Substitutions in a minibinder against a mycobacterial HEPN domain-containing protein

The starting design was a 69-residue helical minibinder set against a HEPN domain-containing protein from Mycobacteroides abscessus. All structures and effects on binding were computed from models of the complex, not measured.

Target: SPDCLNHHIEESHDDVVHHVPGLDQIDNSLEAVEASNMPTEVSQSLSTALRQYWHEYSYPQRVKALAEPVAEAVPACIGRLSRWKEQVVNQRIALAHGLGQNGLSVDQIRRMHALNQSLHWMLTLRLFMEAGIDGSILAKTTEDSERFNDQCHNWRHSWPKVFSA

Starting design: DDDEDEDEEEEREEFEGTLRVIRAIKSGDASPAEQEEFVREVFRGGGRRRRRRRDRDRDRDRRRRRRRR

Predicted structure:
Amino acid sequence: SPDCLNHHIEESHDDVVHHVPGLDQIDNSLEAVEASNMPTEVSQSLSTALRQYWHEYSYPQRVKALAEPVAEAVPACIGRLSRWKEQVVNQRIALAHGLGQNGLSVDQIRRMHALNQSLHWMLTLRLFMEAGIDGSILAKTTEDSERFNDQCHNWRHSWPKVFSA
Amino acid sequence: DDDEDEDEEEEREEFEGTLRVIRAIKSGDASPAEQEEFVREVFRGGGRRRRRRRDRDRDRDRRRRRRRR
Repeated sequence: SPDCLNHHIEESHDDVVHHVPGLDQIDNSLEAVEASNMPTEVSQSLSTALRQYWHEYSYPQRVKALAEPVAEAVPACIGRLSRWKEQVVNQRIALAHGLGQNGLSVDQIRRMHALNQSLHWMLTLRLFMEAGIDGSILAKTTEDSERFNDQCHNWRHSWPKVFSA
Repeated sequence: DDDEDEDEEEEREEFEGTLRVIRAIKSGDASPAEQEEFVREVFRGGGRRRRRRRDRDRDRDRRRRRRRR
């Protein structure tokens, strides 16, 4: 039966509500950096910076600190940084309060999905920057990526207040 | 046949590709042109897999998958 992979989710209603793109992606990136076989100096430096910001800054400040270099190099990924950051924060707060209990409109689901995709790109680009790849290379490669451009087009339609610069 | 499983595997493969590129750059002193090519391949992978799955439009036209399963 195809239900083996999903029975834990279906057996816990709270698990269904916890599909949180923003929070999980940030935590997953920290764990991935620590689990990677990167040179120790790079891994240590990145992990130390992420843990320091995680503890000593508010969540909005940490989100901004991660996203700001990407917004500068690849502005299509973020759109309006202050609004983007606000929505990442709002999505985390809503999920911490059990947002799914009230149901979401199709538009709200599309906006959450857009933000999740944007967050995934931001984290990937940020990791490349920490590895030393120049922002101009990232700008060029994203500009040439059909997948990135198609997704940005959809984000701008789903959430123009955030993604239309 | 769960779309969530396919998306999760695709996401994992993209992340593993990102890590491979990072390692190659740090260990090999890749030139800017080599860095660009490595990054392009990471960004290309998911899109090419989706294009190979374009048969979903044919499945929709037939509708055999949804009715028969």

The binder's first two helices met a largely helical target surface. Binder T18, V21, I22, V39 and F43 gathered around target F128, and F43 also reached W121, T141, T142 and S145. Binder E14, E36 and R40 formed salt bridges with target R147, K140 and D144, respectively. Each round modified the incumbent, the best design so far. Substitutions always refer to the binder.

Round 1. R23E, E36W and G46D made predicted binding much weaker. The variant could not be placed reliably, so its contacts are unknown. Removing the salt bridge from binder E36 to target K140 may have contributed. The starting design remained the incumbent.

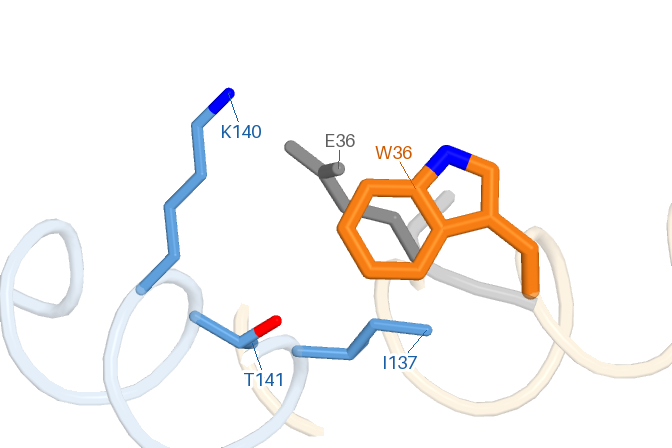
E36W with target I137, K140 and T141; in close-ups the old side chain is gray, the new one orange and target residues blue. Only one of the repeated predictions is pictured each time, with dashes for its possible hydrogen bonds; the text counts only contacts that most of the models share.

Round 2. E14M and R23A were strongly favored by the calculation, and both were carried forward. In helix 1, M14 gave up the salt bridge to target R147 but lay against H120, W121, T124 and R147. A flexible, nonpolar chain plausibly suited this partly aromatic patch better than a carboxylate. Position 23 had no stable contact either way. The binder also shifted, and its D7 gained a hydrogen bond to target H113.

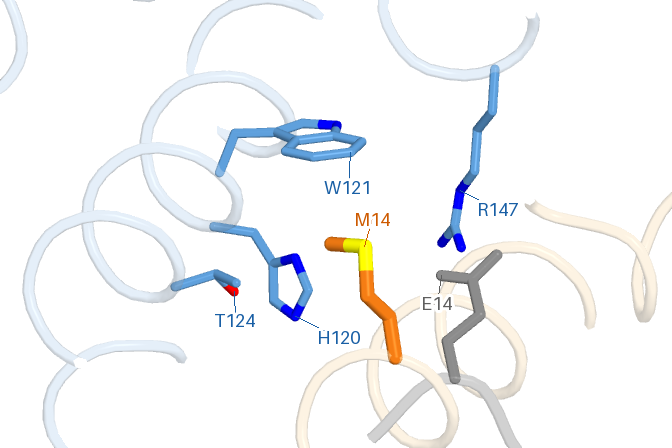
E14M with target H120, W121, T124 and R147.

Round 3. D7H, M14L and R40H had a large negative predicted effect and were dropped. Binder H7 lost the hydrogen bond to target H113, and H40 lost the salt bridge to D144. L14 kept target W121 and T124 but not H120 or R147, suggesting that branched leucine lacked methionine's reach.

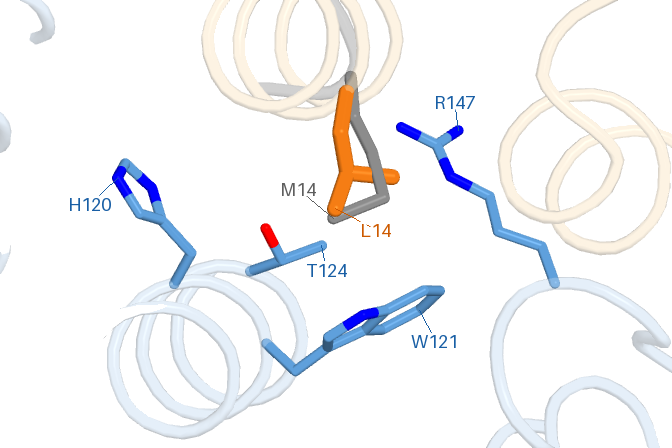
M14L with target H120, W121, T124 and R147.

Round 4. With F43L and R54Y, predicted binding was weaker, and the incumbent stood. In helix 2, L43 retained target W121, T141 and T142 but lost L125, F128 and L138, probably because it filled less space than the ring. The binder shifted and its D7 lost target H113. Position 54 stayed clear of the target.

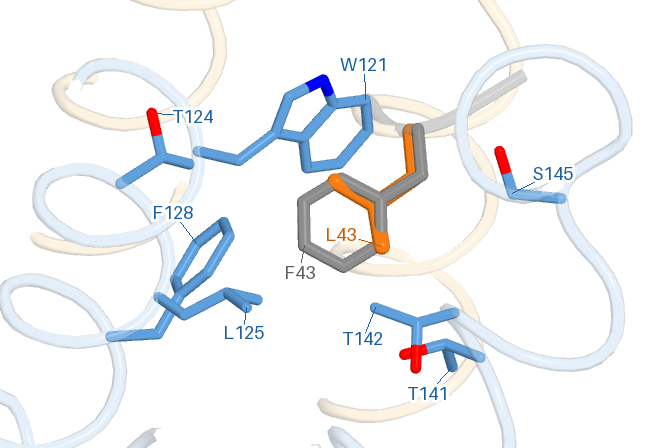
F43L with target W121, T124, L125, F128, T141, T142 and S145.

Round 5. F43L and R50F were expected to hurt considerably and were not kept. Binder L43 again lost target L125, F128 and L138, although binder V42 picked up F128. Position 50 had no lasting contact as either residue, so the contacts did not explain the larger penalty.

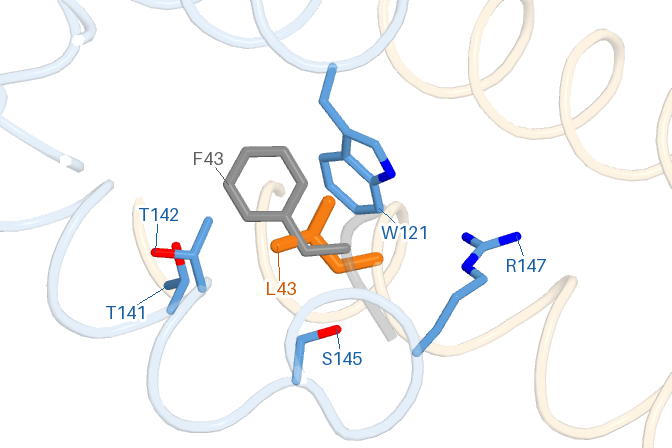
F43L with target W121, T141, T142, S145 and R147, the old binder laid onto the new pose.

Round 6. E8M, E11V and I25Y were strongly disfavored by the calculation and discarded. Binder V11 still touched target H120 but lost the backbone hydrogen bond to it, while Y25 lost the nonpolar contact with target I133. Position 8 remained unengaged. The binder shifted and its V21 left target F128, perhaps to accommodate the bulkier tyrosine.

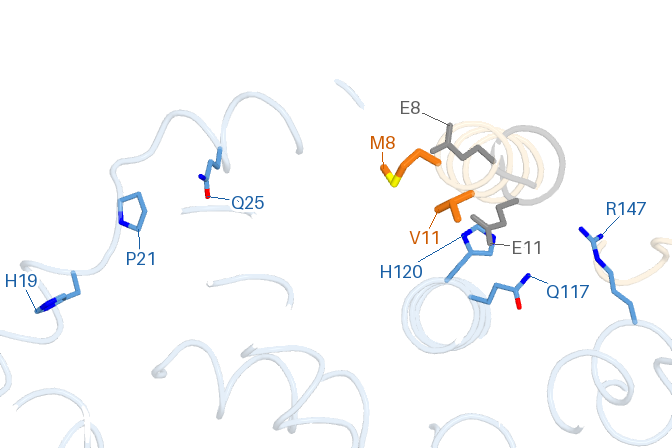
E11V and E8M with target H19, P21, Q25, Q117, H120 and R147.

Round 7. For F15I and F43Y the predicted effect was negative, leaving the incumbent in place. Position 15 was marginal before and after. Binder Y43 hydrogen-bonded to target T141 and, through backbone, to R147, but lost L125, F128 and L138. Its hydroxyl may have drawn the ring away from those nonpolar residues.

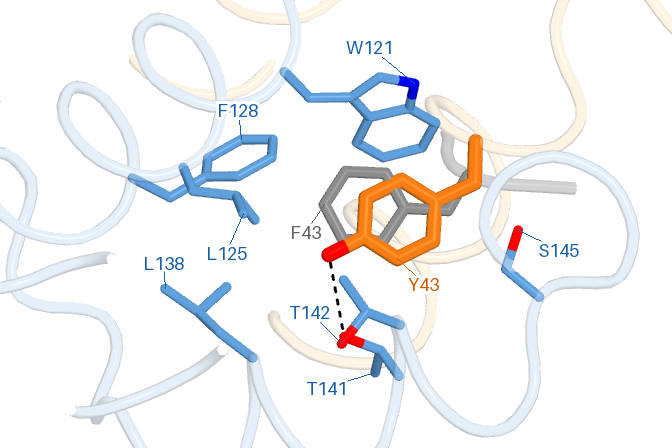
F43Y with target W121, L125, F128, L138, T141, T142 and S145.

Round 8. E8M and R40D weakened predicted binding and were set aside. Binder M8 again found no partner. Binder R40 had lain against target T141 and paired with D144, despite the nearby positive K140. Aspartate lost both contacts and put a negative charge beside D144, the likely source of the penalty.

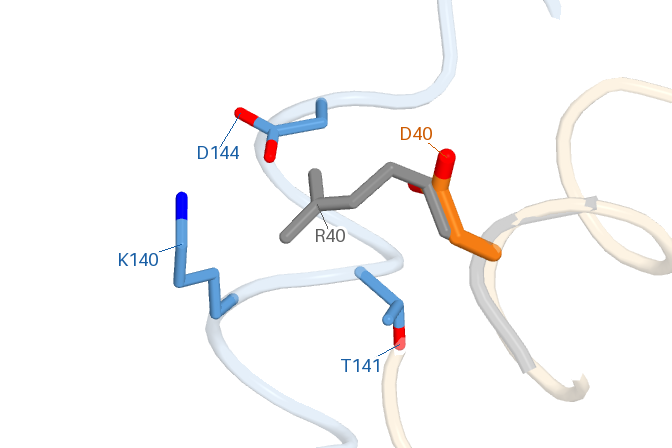
R40D with target K140, T141 and D144.

Round 9. E10L, M14R and F43L gave much weaker predicted binding, so none was retained. Binder L10 touched target R147 without the former salt bridge. R14 kept only target W121 and brought its positive charge near R147, probably causing repulsion. The binder shifted, and L43 again lacked target F128.

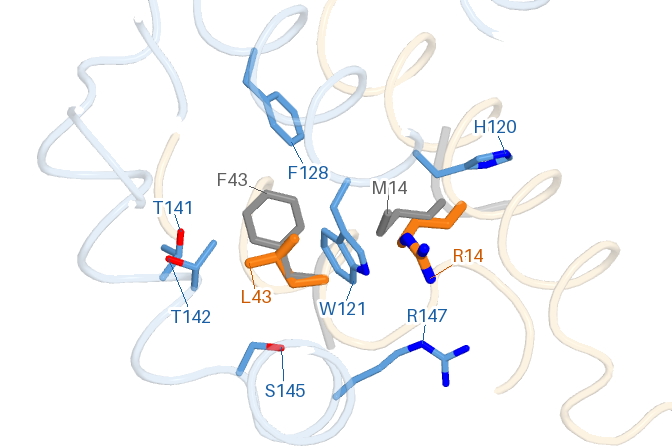
F43L and M14R with target H120, W121, F128, T141, T142, S145 and R147.

Round 10. E10L, G47Y and R51K made predicted binding stronger, and this variant became the incumbent. In helix 3, Y47 lay against target E146, R147 and D150 and hydrogen-bonded to D150, where glycine had offered no side chain. Binder K51 formed salt bridges with E146 and D150 that arginine had not. L10 traded the salt bridge with target R147 for a backbone hydrogen bond. Engaging this acidic patch plausibly outweighed losses elsewhere, including binder F43's contact with target L125.

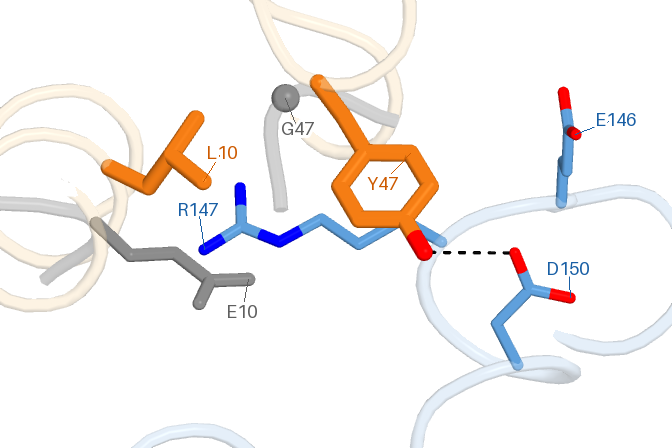
G47Y and E10L with target E146, R147 and D150, the old binder laid onto the new pose.

Round 11. D7E, I22V and R44N left predicted binding about the same and were not adopted. The longer binder E7 hydrogen-bonded to target Q117 as well as H113. The smaller V22 lost target L46 but kept L127, F128 and A131, and position 44 remained unengaged. Gains and losses may have cancelled.

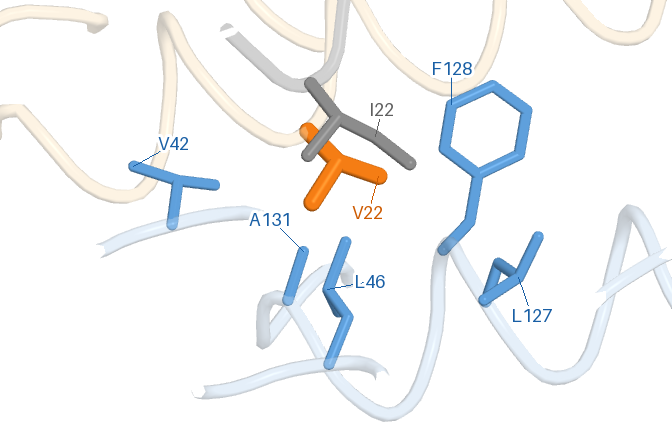
I22V with target V42, L46, L127, F128 and A131.

Round 12. The predicted effect of F15M, R40L and F43L was strongly negative, and the incumbent held. Binder F15 had by now settled against target S29, A32 and L127, whereas M15 reached only L127. L40 still touched target T141 and D144 but could not form a salt bridge. L43 lost target F128 and T142.

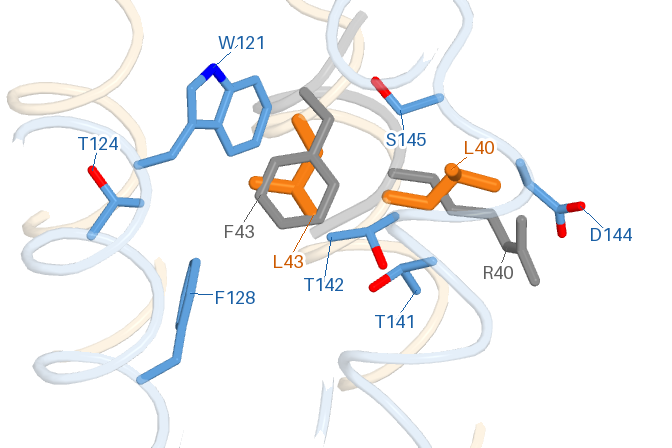
F43L and R40L with target W121, T124, F128, T141, T142, D144 and S145.

Round 13. E8A, K26L and R48A were essentially neutral in the calculation, and the incumbent was kept. Binder L26 lost target V42 and only grazed A131. A48 lost the salt bridge to target E146, and A8 lost a faint contact with P21. These contacts therefore seemed dispensable.

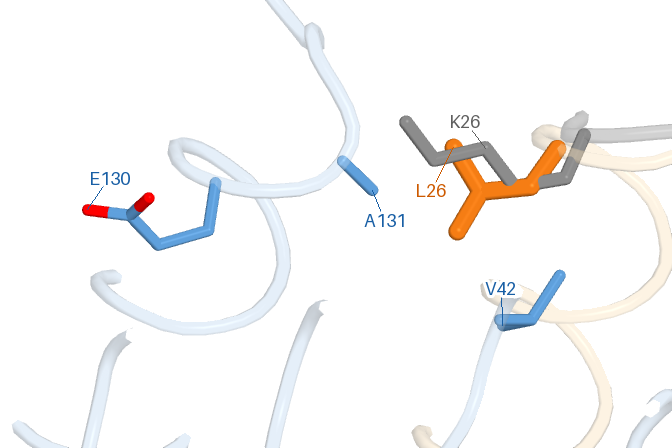
K26L with target V42, E130 and A131.

Round 14. M14A, A23L and R48N were expected to hurt badly and were abandoned. No dependable binding arrangement emerged. Since the salt bridge of binder R48 had seemed expendable in round 13, truncating M14 or crowding target M38 and P39 with L23 was the likelier cause.

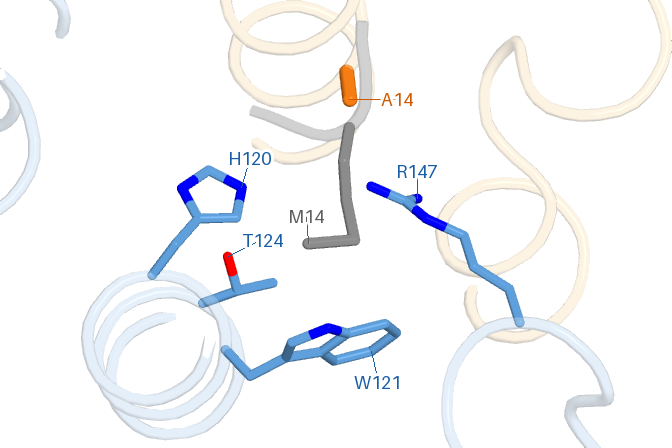
M14A with target H120, W121, T124 and R147.

Round 15. The calculation disfavored D7E and F43L, and neither was carried forward. Binder E7 again bonded to target H113 and Q117, while L43 gained a backbone hydrogen bond to S145 but lost F128. Because D7E had appeared in a neutral variant, the missing ring was the more probable cause.

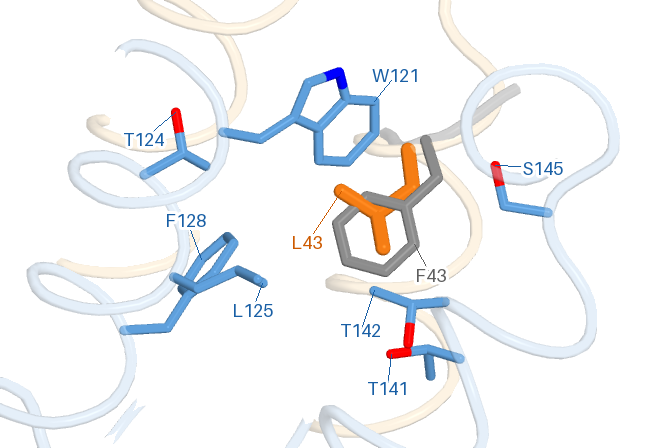
F43L with target W121, T124, L125, F128, T141, T142 and S145.

Round 16. With E8H, K26W and R40L, predicted binding was far weaker, and the incumbent stayed. Binder W26 added contact with target L46 and a hydrogen bond to the A131 backbone, while H8 had no partner. L40 lost the salt bridge to target D144, and binder E36 came close to that same acid. The poorer charge pairing may have outweighed the tryptophan's gains.

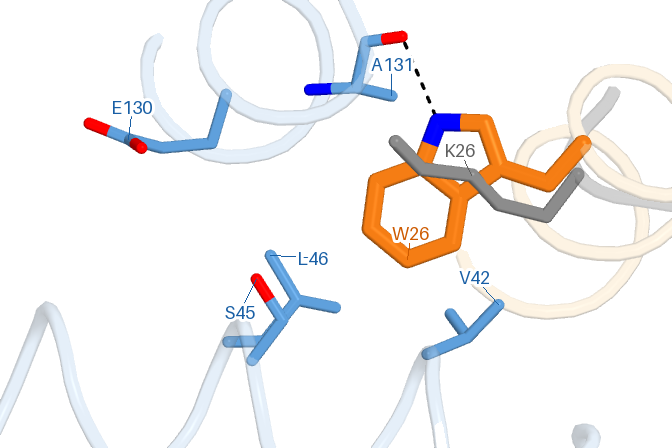
K26W with target V42, S45, L46, E130 and A131.

Round 17. I22V and F43L had a negative predicted effect and were not taken up. Binder V22 lost target L46 and F128, and L43 also lost F128. Binder V42 moved against F128 but apparently could not compensate for both smaller side chains.

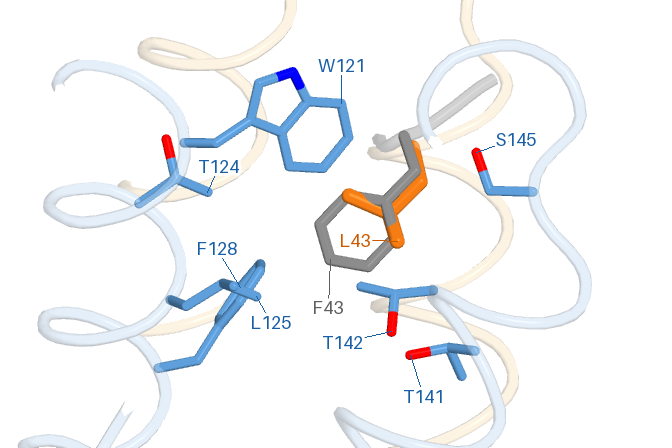
F43L with target W121, T124, L125, F128, T141, T142 and S145.

The best design came from round 10 and carried E10L, E14M, R23A, G47Y and R51K. Its interface was modelled with confidence, and its predicted binding was much stronger than that of the starting design.

Final design: DDDEDEDEELEREMFEGTLRVIAAIKSGDASPAEQEEFVREVFRGGYRRRKRRRDRDRDRDRRRRRRRR

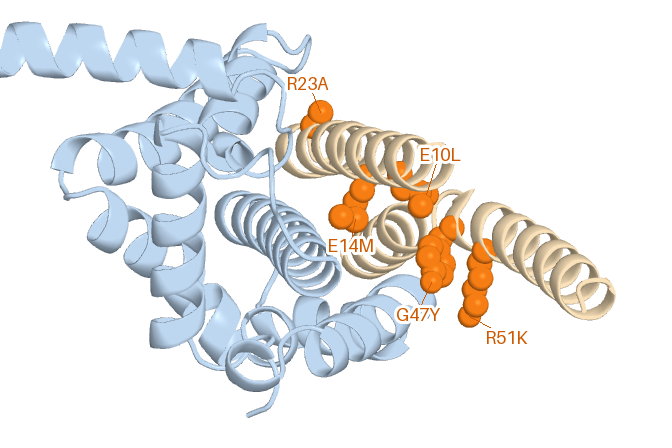
The whole final complex, with the target pale blue, the binder pale orange and side chains that differ from the start as orange spheres.

No substitution was tested alone, so preferences at single positions are inferences. The predictions favored a nonpolar center, with binder T18, V21, I22, V39 and F43 around target F128, and flexible M14 across target H120, W121, T124 and R147. At the edges they favored complementary polar groups: binder R40 opposite target D144, E36 opposite K140, and Y47 and K51 at E146 and D150. Aspartate or glutamate at binder position 7 could bond to target H113, while the contacts of binder K26 and R48 appeared to matter less.

The predictions argued against leucine or tyrosine at binder position 43, both of which always lost target F128. They also disfavored every variant that replaced M14 with a shorter or positive residue, or R40 with an acidic or neutral one.